# Notebook: a nanobody against a TIGR03757 family integrating conjugative element protein

The target is a TIGR03757 family integrating conjugative element protein from Pseudomonadota, possibly one domain of it. The binder is a nanobody, numbered sequentially along the chain.

Target sequence: MLVVTDSRHPVQAPAGVRIIELDQATRIEVELAAHLPADPQQAAALVRQRLHDGGEALQRRIGHAYQGVADAWGLGIAKIPAVVVDRRYVVYGEPDVPRAVARINAYRSTQP

Starting design: EVQLVESGGGLVQAGGSLRLSCVASGITFGLFGMAWYRQPPGNERDWVATIALELTFYADSVKGRFTVSRDNAKNTLYLQMNSLEPEDTATYYCWDGSNRIWGQGTLVTVSS

Computed backbone of the complex, before any changes:
């Protein structure tokens, strides 16, 4: 089970539920751009320094954030928030994750 | 209506170069990142590169060979691909973080 959302669509999820936040990459970018000087060349140099100082861990955070976008697309997510069970059952627009799961489980129990 | 259209794909020999373009209509590029992804035949869609403002980020597999850039006056995102390898064969997709939309893709085939 996983949830696809962003920071503008908060969800109520139990601990341990995987949540893909489609704006995570943007939030990392904002962190990197914080308090930059006005001069574009000095700003770019400072960000390059921050990328270097963040090392491999920062690069993995950025890559995972951007890969999450493709993973959501691969699941066929059309809108958010989305609760996905078994990579094929989806409830949209229900921020209460337990309620969305209950709706999926009820639907599944009526299938042949 | 917002659309992204990729172009510049084609057949190229290993060691060669291509430049991909992604033209946006109906949008101004925003604060969120614009990205290139690729999907090898029969495989998942993988993140390749991102540009956000002046910040650029690359997947390890393309670092040093690919350069992402944009021309805001033309609403165009570019991917310069150098030292191409057969493993770079994929459909390349443009993605816009501000509008959360994908382009339709352009095929790149790298032959031995």
């Amino acid at each position: 089970m996983l949830v696809v959302t962003d920071s503008r669509h908060p969800v109520q999820a139990p601990a341990g539920v995987r949540i893909i936040e489609l704006d995570q990459a943007t939030r990392i970018e904002v962190e990197l751009a914080a308090h930059l000087p006005a001069d574009p060349q000095q700003a770019a140099a400072l960000v390059r320094q921050r990328l270097h100082d963040g090392g491999e861990a920062l690069q993995r955070r950025i890559g995972h954030a951007y890969q999450g976008v493709a993973d959501a697309w691969g699941l066929g997510i059309a809108k958010i928030p989305a609760v996905v069970v078994d990579r094929r059952y989806v409830v949209y627009g229900e921020p209460d994750v337990p309620r969305a799961v209950a709706r999926i489980n009820a639907y599944r129990s009526t299938q042949p | 209506e917002v659309q992204l259209v990729e172009s510049g794909g084609g057949l190229v020999q290993a060691g060669g170069s291509l430049r991909l373009s992604c033209v946006a209509s109906g949008i101004t590029f925003g604060l969120f990142g614009m990205a290139w992804y690729r999907q090898p035949p029969g495989n998942e869609r993988d993140w390749v590169a991102t540009i956000a403002l002046e910040l650029t980020f690359y997947a390890d597999s393309v670092k040093g060979r690919f350069t992402v850039s944009r021309d805001n006056a033309k609403n165009t995102l570019y991917l310069q691909m150098n030292s191409l390898e057969p493993e770079d064969t994929a459909t390349y997709y443009c993605w816009d973080g501000s509008n959360r939309i994908w382009g339709q893709g352009t095929l790149v085939t790298v032959s031995s």

Every structure and outcome below was computed, not measured: the effects are plausible predictions from a structural model, and whether any design really binds is unknown.

The site is mostly helical and largely greasy, with E29, R50 and R87 adding charge. In the starting pose, binder framework residues Y37, R45, W47 and W102 covered target residues around Y66, A70 and W73. R45 and W47 also made backbone H-bonds to Q67, and the Y37 side chain bonded to the backbone of Y66. In CDR1, F32 lay against T26. In CDR2, L55 met V47 and F57 met L51 and I62. In CDR3, W95 sat on V69.

## 1. F32L/G33Y/Y58R

This candidate edited two neighbors in CDR1 and one residue late in CDR2. F32 had rested on T26, G33 had only grazed E29, and Y58 had no steady contact.

Flagging F32L/G33Y/Y58R: probably much looser than the current lead, which stayed in place. The model could not settle on a pose, so no new contacts can be read. One possibility is that Y33, far bulkier than glycine, crowded the surface near E29.

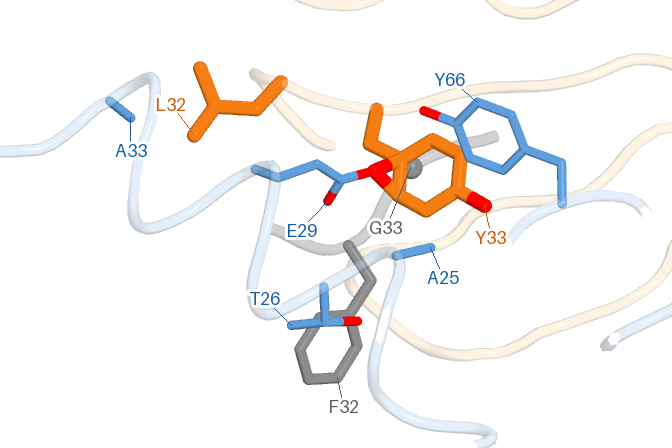
Close-up of F32L and G33Y near target residues A25, T26, E29, A33 and Y66, with the old side chains gray, the new ones orange and the target blue. Only one of the repeated predictions is pictured each time, with dashes for its possible hydrogen bonds; the description keeps to bonds found in a majority of the models.

## 2. F32L/G33L/L55I

The same two CDR1 positions changed again, this time with L55, the CDR2 residue lying against V47.

Against the target, F32L/G33L/L55I was predicted to make for a much worse binder, and the lead was kept. Once more the binder could not be placed with confidence. L55I is a mild change of shape, so the bulk added at 33 is a likelier suspect, though nothing here isolates it.

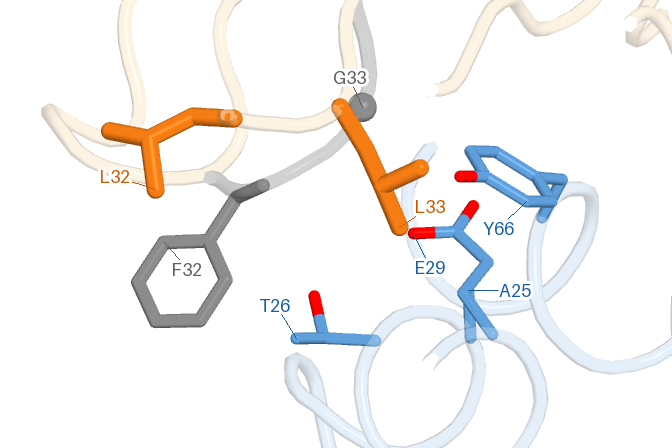
Close-up of F32L and G33L laid onto the earlier design's pose, with target residues A25, T26, E29 and Y66.

## 3. L53F/L55F

Both edits put a phenylalanine into CDR2. L53 had made no steady contact; L55 had touched V47.

The binder is changed by L53F/L55F. What follows for binding is a predicted enhancement, and this candidate became the current lead. F53 now reached E29 and A33, while F55 stayed on V47. The likely reason is that larger aromatic side chains cover more of this greasy surface; the two edits were not separated.

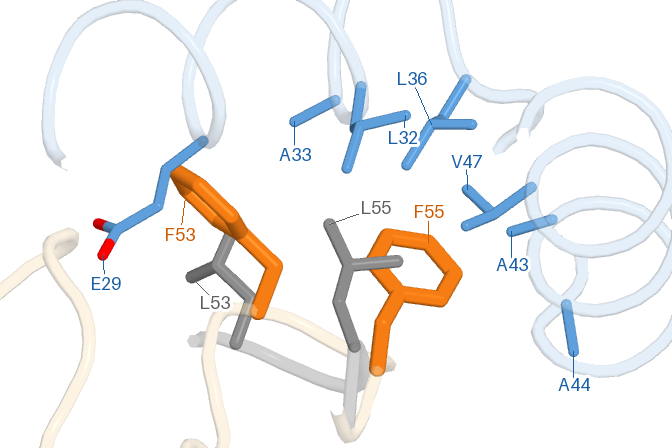
Close-up of L53F and L55F beside target residues E29, L32, A33, L36, A43, A44 and V47.

## 4. L31R/G33Y/Y58E

In the new lead, the backbones of G33 and Y58 made H-bonds to E29 and Q59, respectively. L31 merely skimmed E29.

The L31R/G33Y/Y58E variant showed much poorer predicted binding, so the lead was unchanged. Y33 gained contact with A25, E29 and Y66, and R31 still only skimmed E29. Both backbone H-bonds were gone, however, and E58 touched nothing steadily. Their loss may have outweighed what the tyrosine gained.

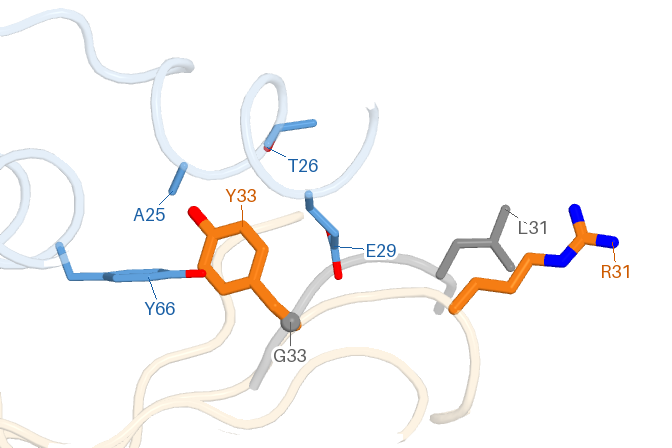
Close-up of L31R and G33Y near target residues A25, T26, E29 and Y66.

## 5. F32L/G33D/R100Y

Here F32, which touched T26, and G33, bonded through its backbone to E29, changed along with R100 in CDR3, which lay loosely near L22 and D23.

Flagging F32L/G33D/R100Y: probably indistinguishable from the current lead, which was retained. L32 lost its steady contact. D33 made H-bonds to T26 and Y66 but sat close to E29, and Y100 bonded to D6 and touched L22. The salt bridge between binder E44 and target R87 disappeared. The new H-bonds may have been offset by repulsion between D33 and E29, both negative.

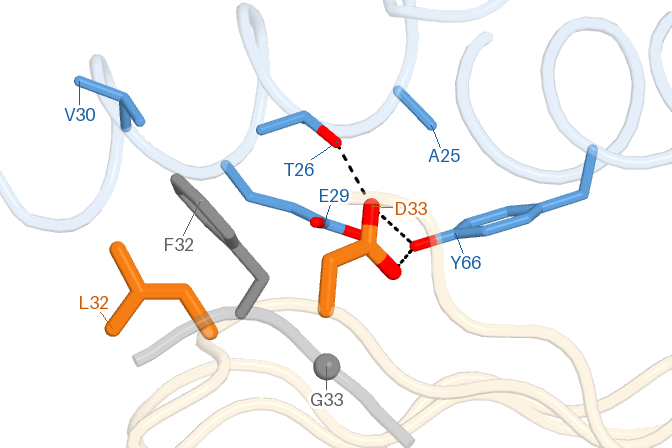
Close-up of F32L and G33D with target residues A25, T26, E29, V30 and Y66.

## 6. F55L/F57E

Both edits fell in CDR2, where F55 covered V47 and F57 nestled among L32, L51 and I62.

Against the target, F55L/F57E was predicted to make for a much worse binder, and the lead held. No pose was reliable enough to give contacts. The likeliest culprit is E57, since a negative charge suits a greasy patch poorly, but F55L came with it.

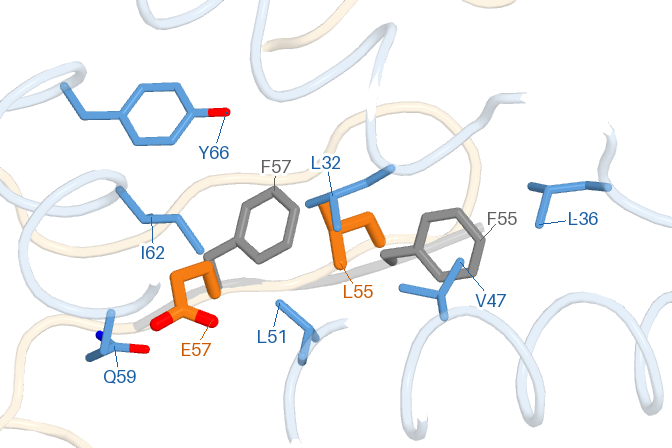
Close-up of F55L and F57E laid onto the earlier design's pose, around target residues L32, L36, V47, L51, Q59, I62 and Y66.

## 7. F32L/F55M/F57Y

The same two CDR2 phenylalanines were edited more conservatively, alongside F32 on T26.

The binder is changed by F32L/F55M/F57Y. What follows for binding is, by prediction, no net effect, and the lead was not replaced. L32 stayed on T26, M55 spread over E29, L32, V47 and L51, and Y57 kept L51 and I62. The replacements probably sufficed because methionine is still greasy and tyrosine still aromatic.

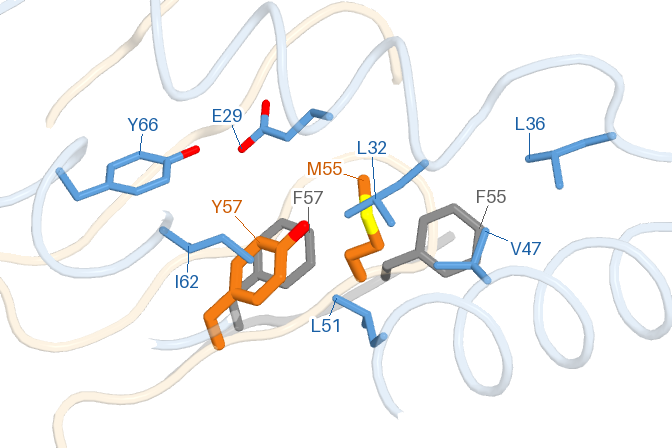
Close-up of F55M and F57Y with target residues E29, L32, L36, V47, L51, I62 and Y66.

## 8. F32L/F53L/F55R

This candidate took out three phenylalanines: F32 on T26, F53 on E29 and A33, and F55 on V47.

The F32L/F53L/F55R variant showed much poorer predicted binding; the lead carried on. The pose was too uncertain to read. F32L had already appeared in level candidates, so suspicion falls on CDR2, where R55 would bring a charge to a greasy contact.

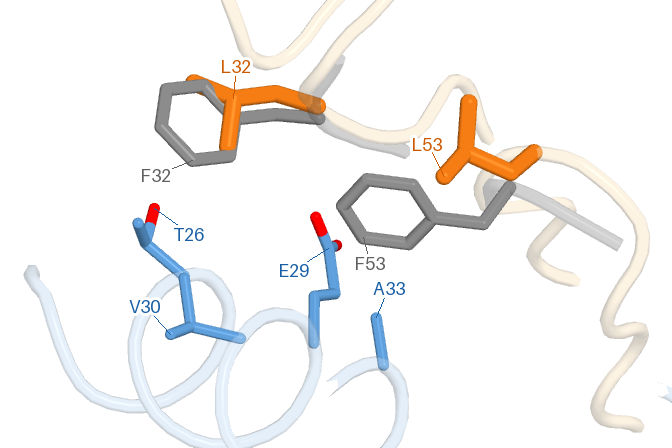
Close-up of F32L and F53L laid onto the earlier design's pose, with target residues T26, E29, V30 and A33.

## 9. E54D/Y58F/G97H

E54 and G97 had no steady contact in the lead, while Y58 held its backbone H-bond to Q59.

Flagging E54D/Y58F/G97H: probably tighter than the current lead, whose place it took. D54 formed a salt bridge with R48, F58 kept the backbone bond, and H97 in CDR3 touched A25 and made H-bonds to T26, including its backbone. These new polar contacts plausibly helped, but the edits arrived together and cannot be ranked.

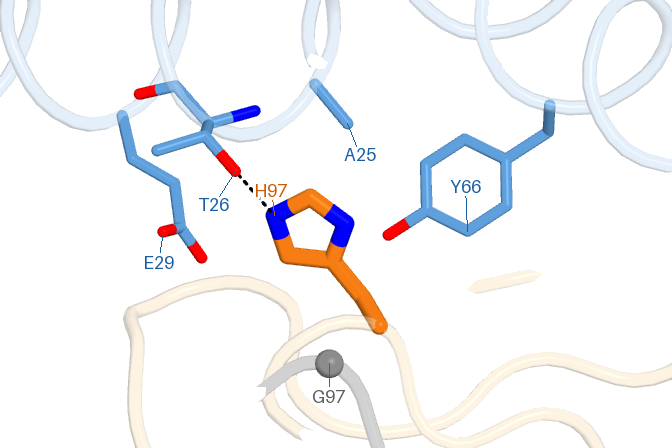
Close-up of G97H near target residues A25, T26, E29 and Y66.

## 10. T50I/F53L

In the updated lead, T50 sat against Y66 and F53 against A44, V47 and R48.

Against the target, T50I/F53L was predicted to make for a much worse binder, so it was not carried forward. I50 still met Y66, but L53 had no steady contact, and F57 lost L58. The smaller, non-aromatic side chain at 53 probably left surface uncovered.

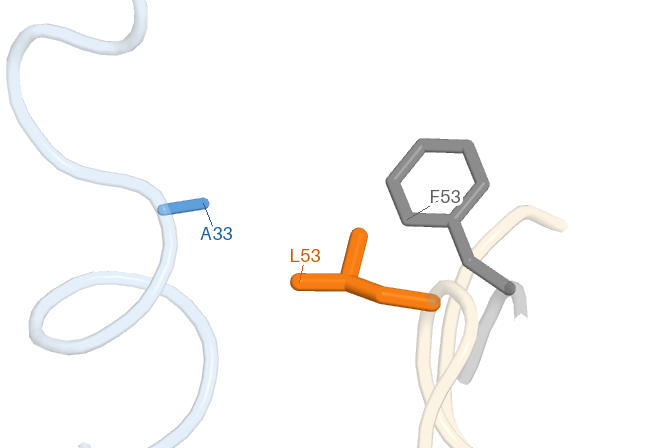
Close-up of F53L, with the old binder laid onto the new pose and target residue A33 drawn.

## 11. F32Y/F55M/F57N

F32 now touched I28, E29, L32 and I62. F55 lay on R48, L51 and H52, and F57 on L51, L58, Q59 and I62.

The binder is changed by F32Y/F55M/F57N. What follows for binding is a large predicted impairment, and the lead stood. Y32 only grazed E29, M55 kept L51 and picked up I62, and N57 touched nothing steadily. Small, polar asparagine is probably a poor stand-in for phenylalanine here, though Y32 may share the blame.

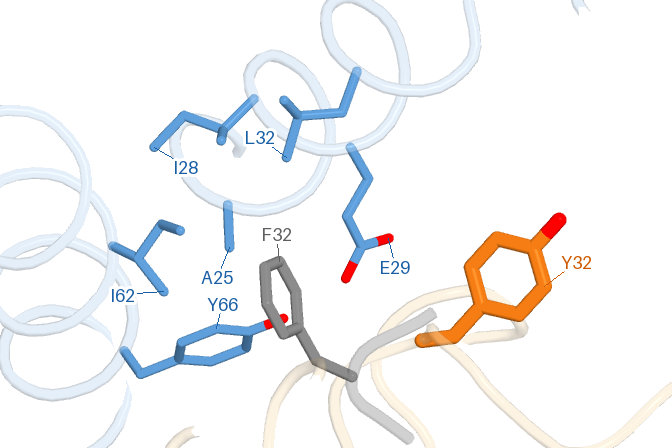
Close-up of F32Y among target residues A25, I28, E29, L32, I62 and Y66.

## 12. F32L/R100S

F32 had the same four neighbors as before, and R100 hovered near L22 and D23.

The F32L/R100S variant showed unchanged predicted binding, and the lead was kept. L32 still reached I28, E29 and I62, with backbone H-bonds to E29 and Y66; S100 had no steady contact. Leucine is probably greasy enough to do most of phenylalanine's work at 32.

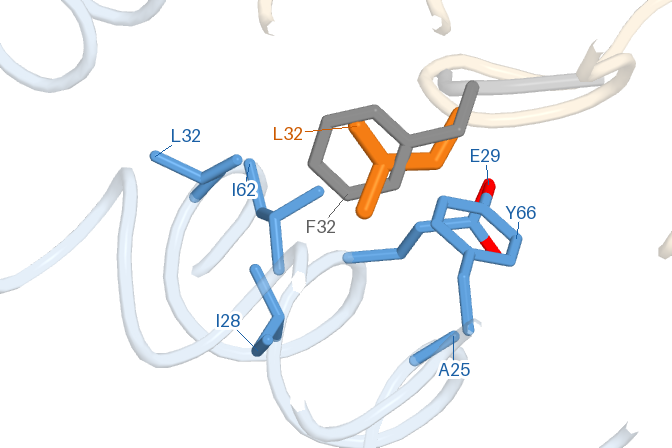
Close-up of F32L with target residues A25, I28, E29, L32, I62 and Y66.

## 13. T50L/F53Y

T50 again started on Y66, and F53 on A44, V47 and R48.

Flagging T50L/F53Y: probably looser than the current lead, which survived. L50 touched Y66 and W73, and Y53 moved to L32, L51, I62 and Y66. The whole binder sat differently, so these contacts, though ample, do not explain the result.

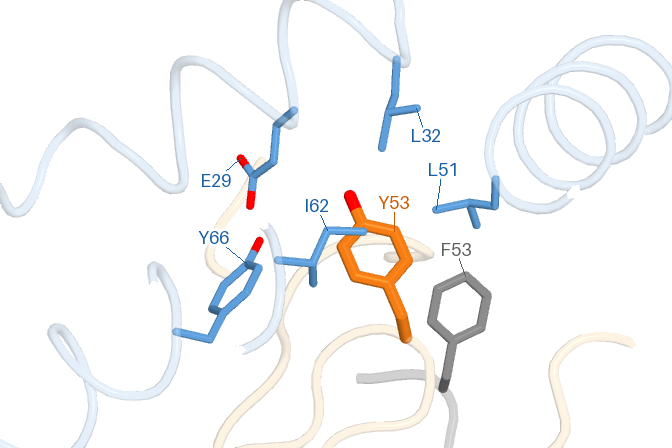
Close-up of F53Y, with the old binder laid onto the new pose and target residues E29, L32, L51, I62 and Y66.

## 14. F32I/A52V

F32 kept its four neighbors in the lead, and A52 in CDR2 touched L51.

Against the target, F32I/A52V was predicted to make for an essentially unchanged binder, and the lead remained. I32 barely reached E29, while V52 moved onto E29. W47 gained Q67 and F53 gained A33, but F57 lost L58. These small gains and losses may simply have balanced.

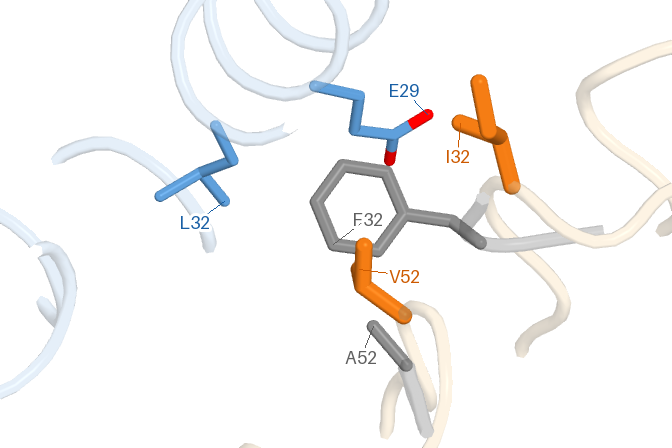
Close-up of F32I and A52V, with the old binder laid onto the new pose and target residues E29 and L32.

## 15. M34L/R100K

M34 in CDR1 made no steady contact, and R100 was only loosely near L22 and D23.

The binder is changed by M34L/R100K. What follows for binding is a predicted enhancement, and this became the current lead. Neither new residue held a steady contact. Elsewhere D54 gained V47, F55 gained R50 and F57 gained L32, while F53 lost V47. The direct contacts of the edited residues do not explain the improvement.

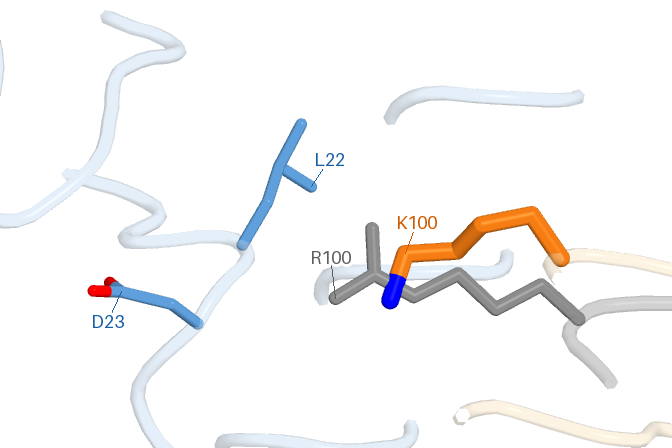
Close-up of R100K near target residues L22 and D23.

## 16. F55R/F58Y

F55 now covered L32, V47, R50 and L51, and F58 held the backbone H-bond to Q59.

The F55R/F58Y variant showed much poorer predicted binding, and the lead was not displaced. Y58 kept its backbone bond, but R55 retained only L51, and F57 lost L32. A positive charge at 55 probably fits badly beside greasy residues and the target's own R48 and R50.

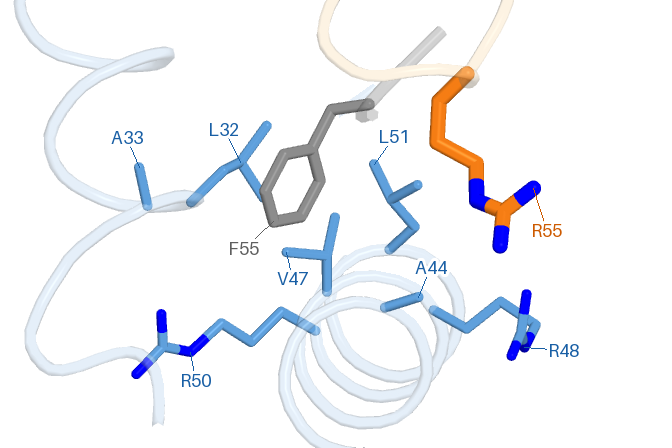
Close-up of F55R with target residues L32, A33, A44, V47, R48, R50 and L51.

## The final design

The overall best was the candidate from entry 15, carrying L53F/L55F, E54D/Y58F/G97H and M34L/R100K. It was predicted to be far better than the start, with a confidently modeled interface.

Final design: EVQLVESGGGLVQAGGSLRLSCVASGITFGLFGLAWYRQPPGNERDWVATIAFDFTFFADSVKGRFTVSRDNAKNTLYLQMNSLEPEDTATYYCWDHSNKIWGQGTLVTVSS

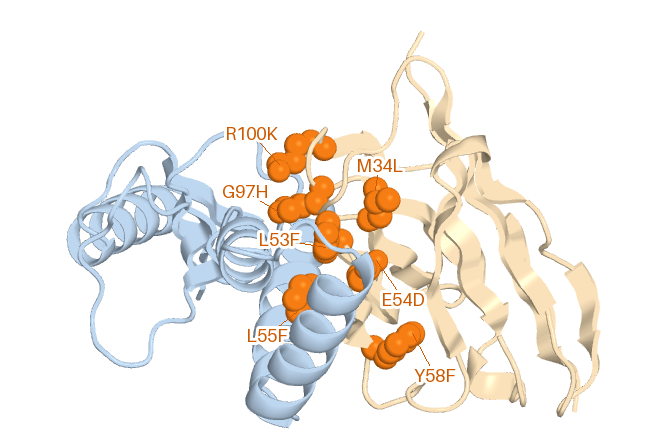
The whole final complex, with the target pale blue, the binder pale orange and the side chains that differ from the start shown as orange spheres.

## What this target wants from a binder

The predictions favor a broad, greasy CDR2. Position 57 needs an aromatic: tyrosine was tolerated, while glutamate and asparagine appeared only in much weaker candidates. Position 55 favors phenylalanine, with methionine workable in one combination; arginine there went with large losses both times. Phenylalanine also looks best at 53, since leucine and tyrosine both came with losses, though always beside other edits.

In CDR1, G33 is best left small. Tyrosine and leucine accompanied large losses, whereas aspartate was tolerated once. Position 32 is more forgiving, with leucine or isoleucine holding level in several candidates. At 50, threonine remains the safe choice, as neither isoleucine nor leucine appeared in a successful candidate.

Polar contacts seem useful at the edges: H97 to T26, and the backbone of residue 58 to Q59. Phenylalanine or tyrosine at 58 kept that bond, but glutamate did not. Position 100 accepted several side chains and seems to carry little direct contact.

The framework residues Y37, R45, W47 and W102 anchor the modeled pose around Y66, Q67, A70 and W73. They were never edited, so keeping them is prudent rather than tested. Above all, the predictions advise against placing charge in the greasy ground around L32, V47, L51 and I62.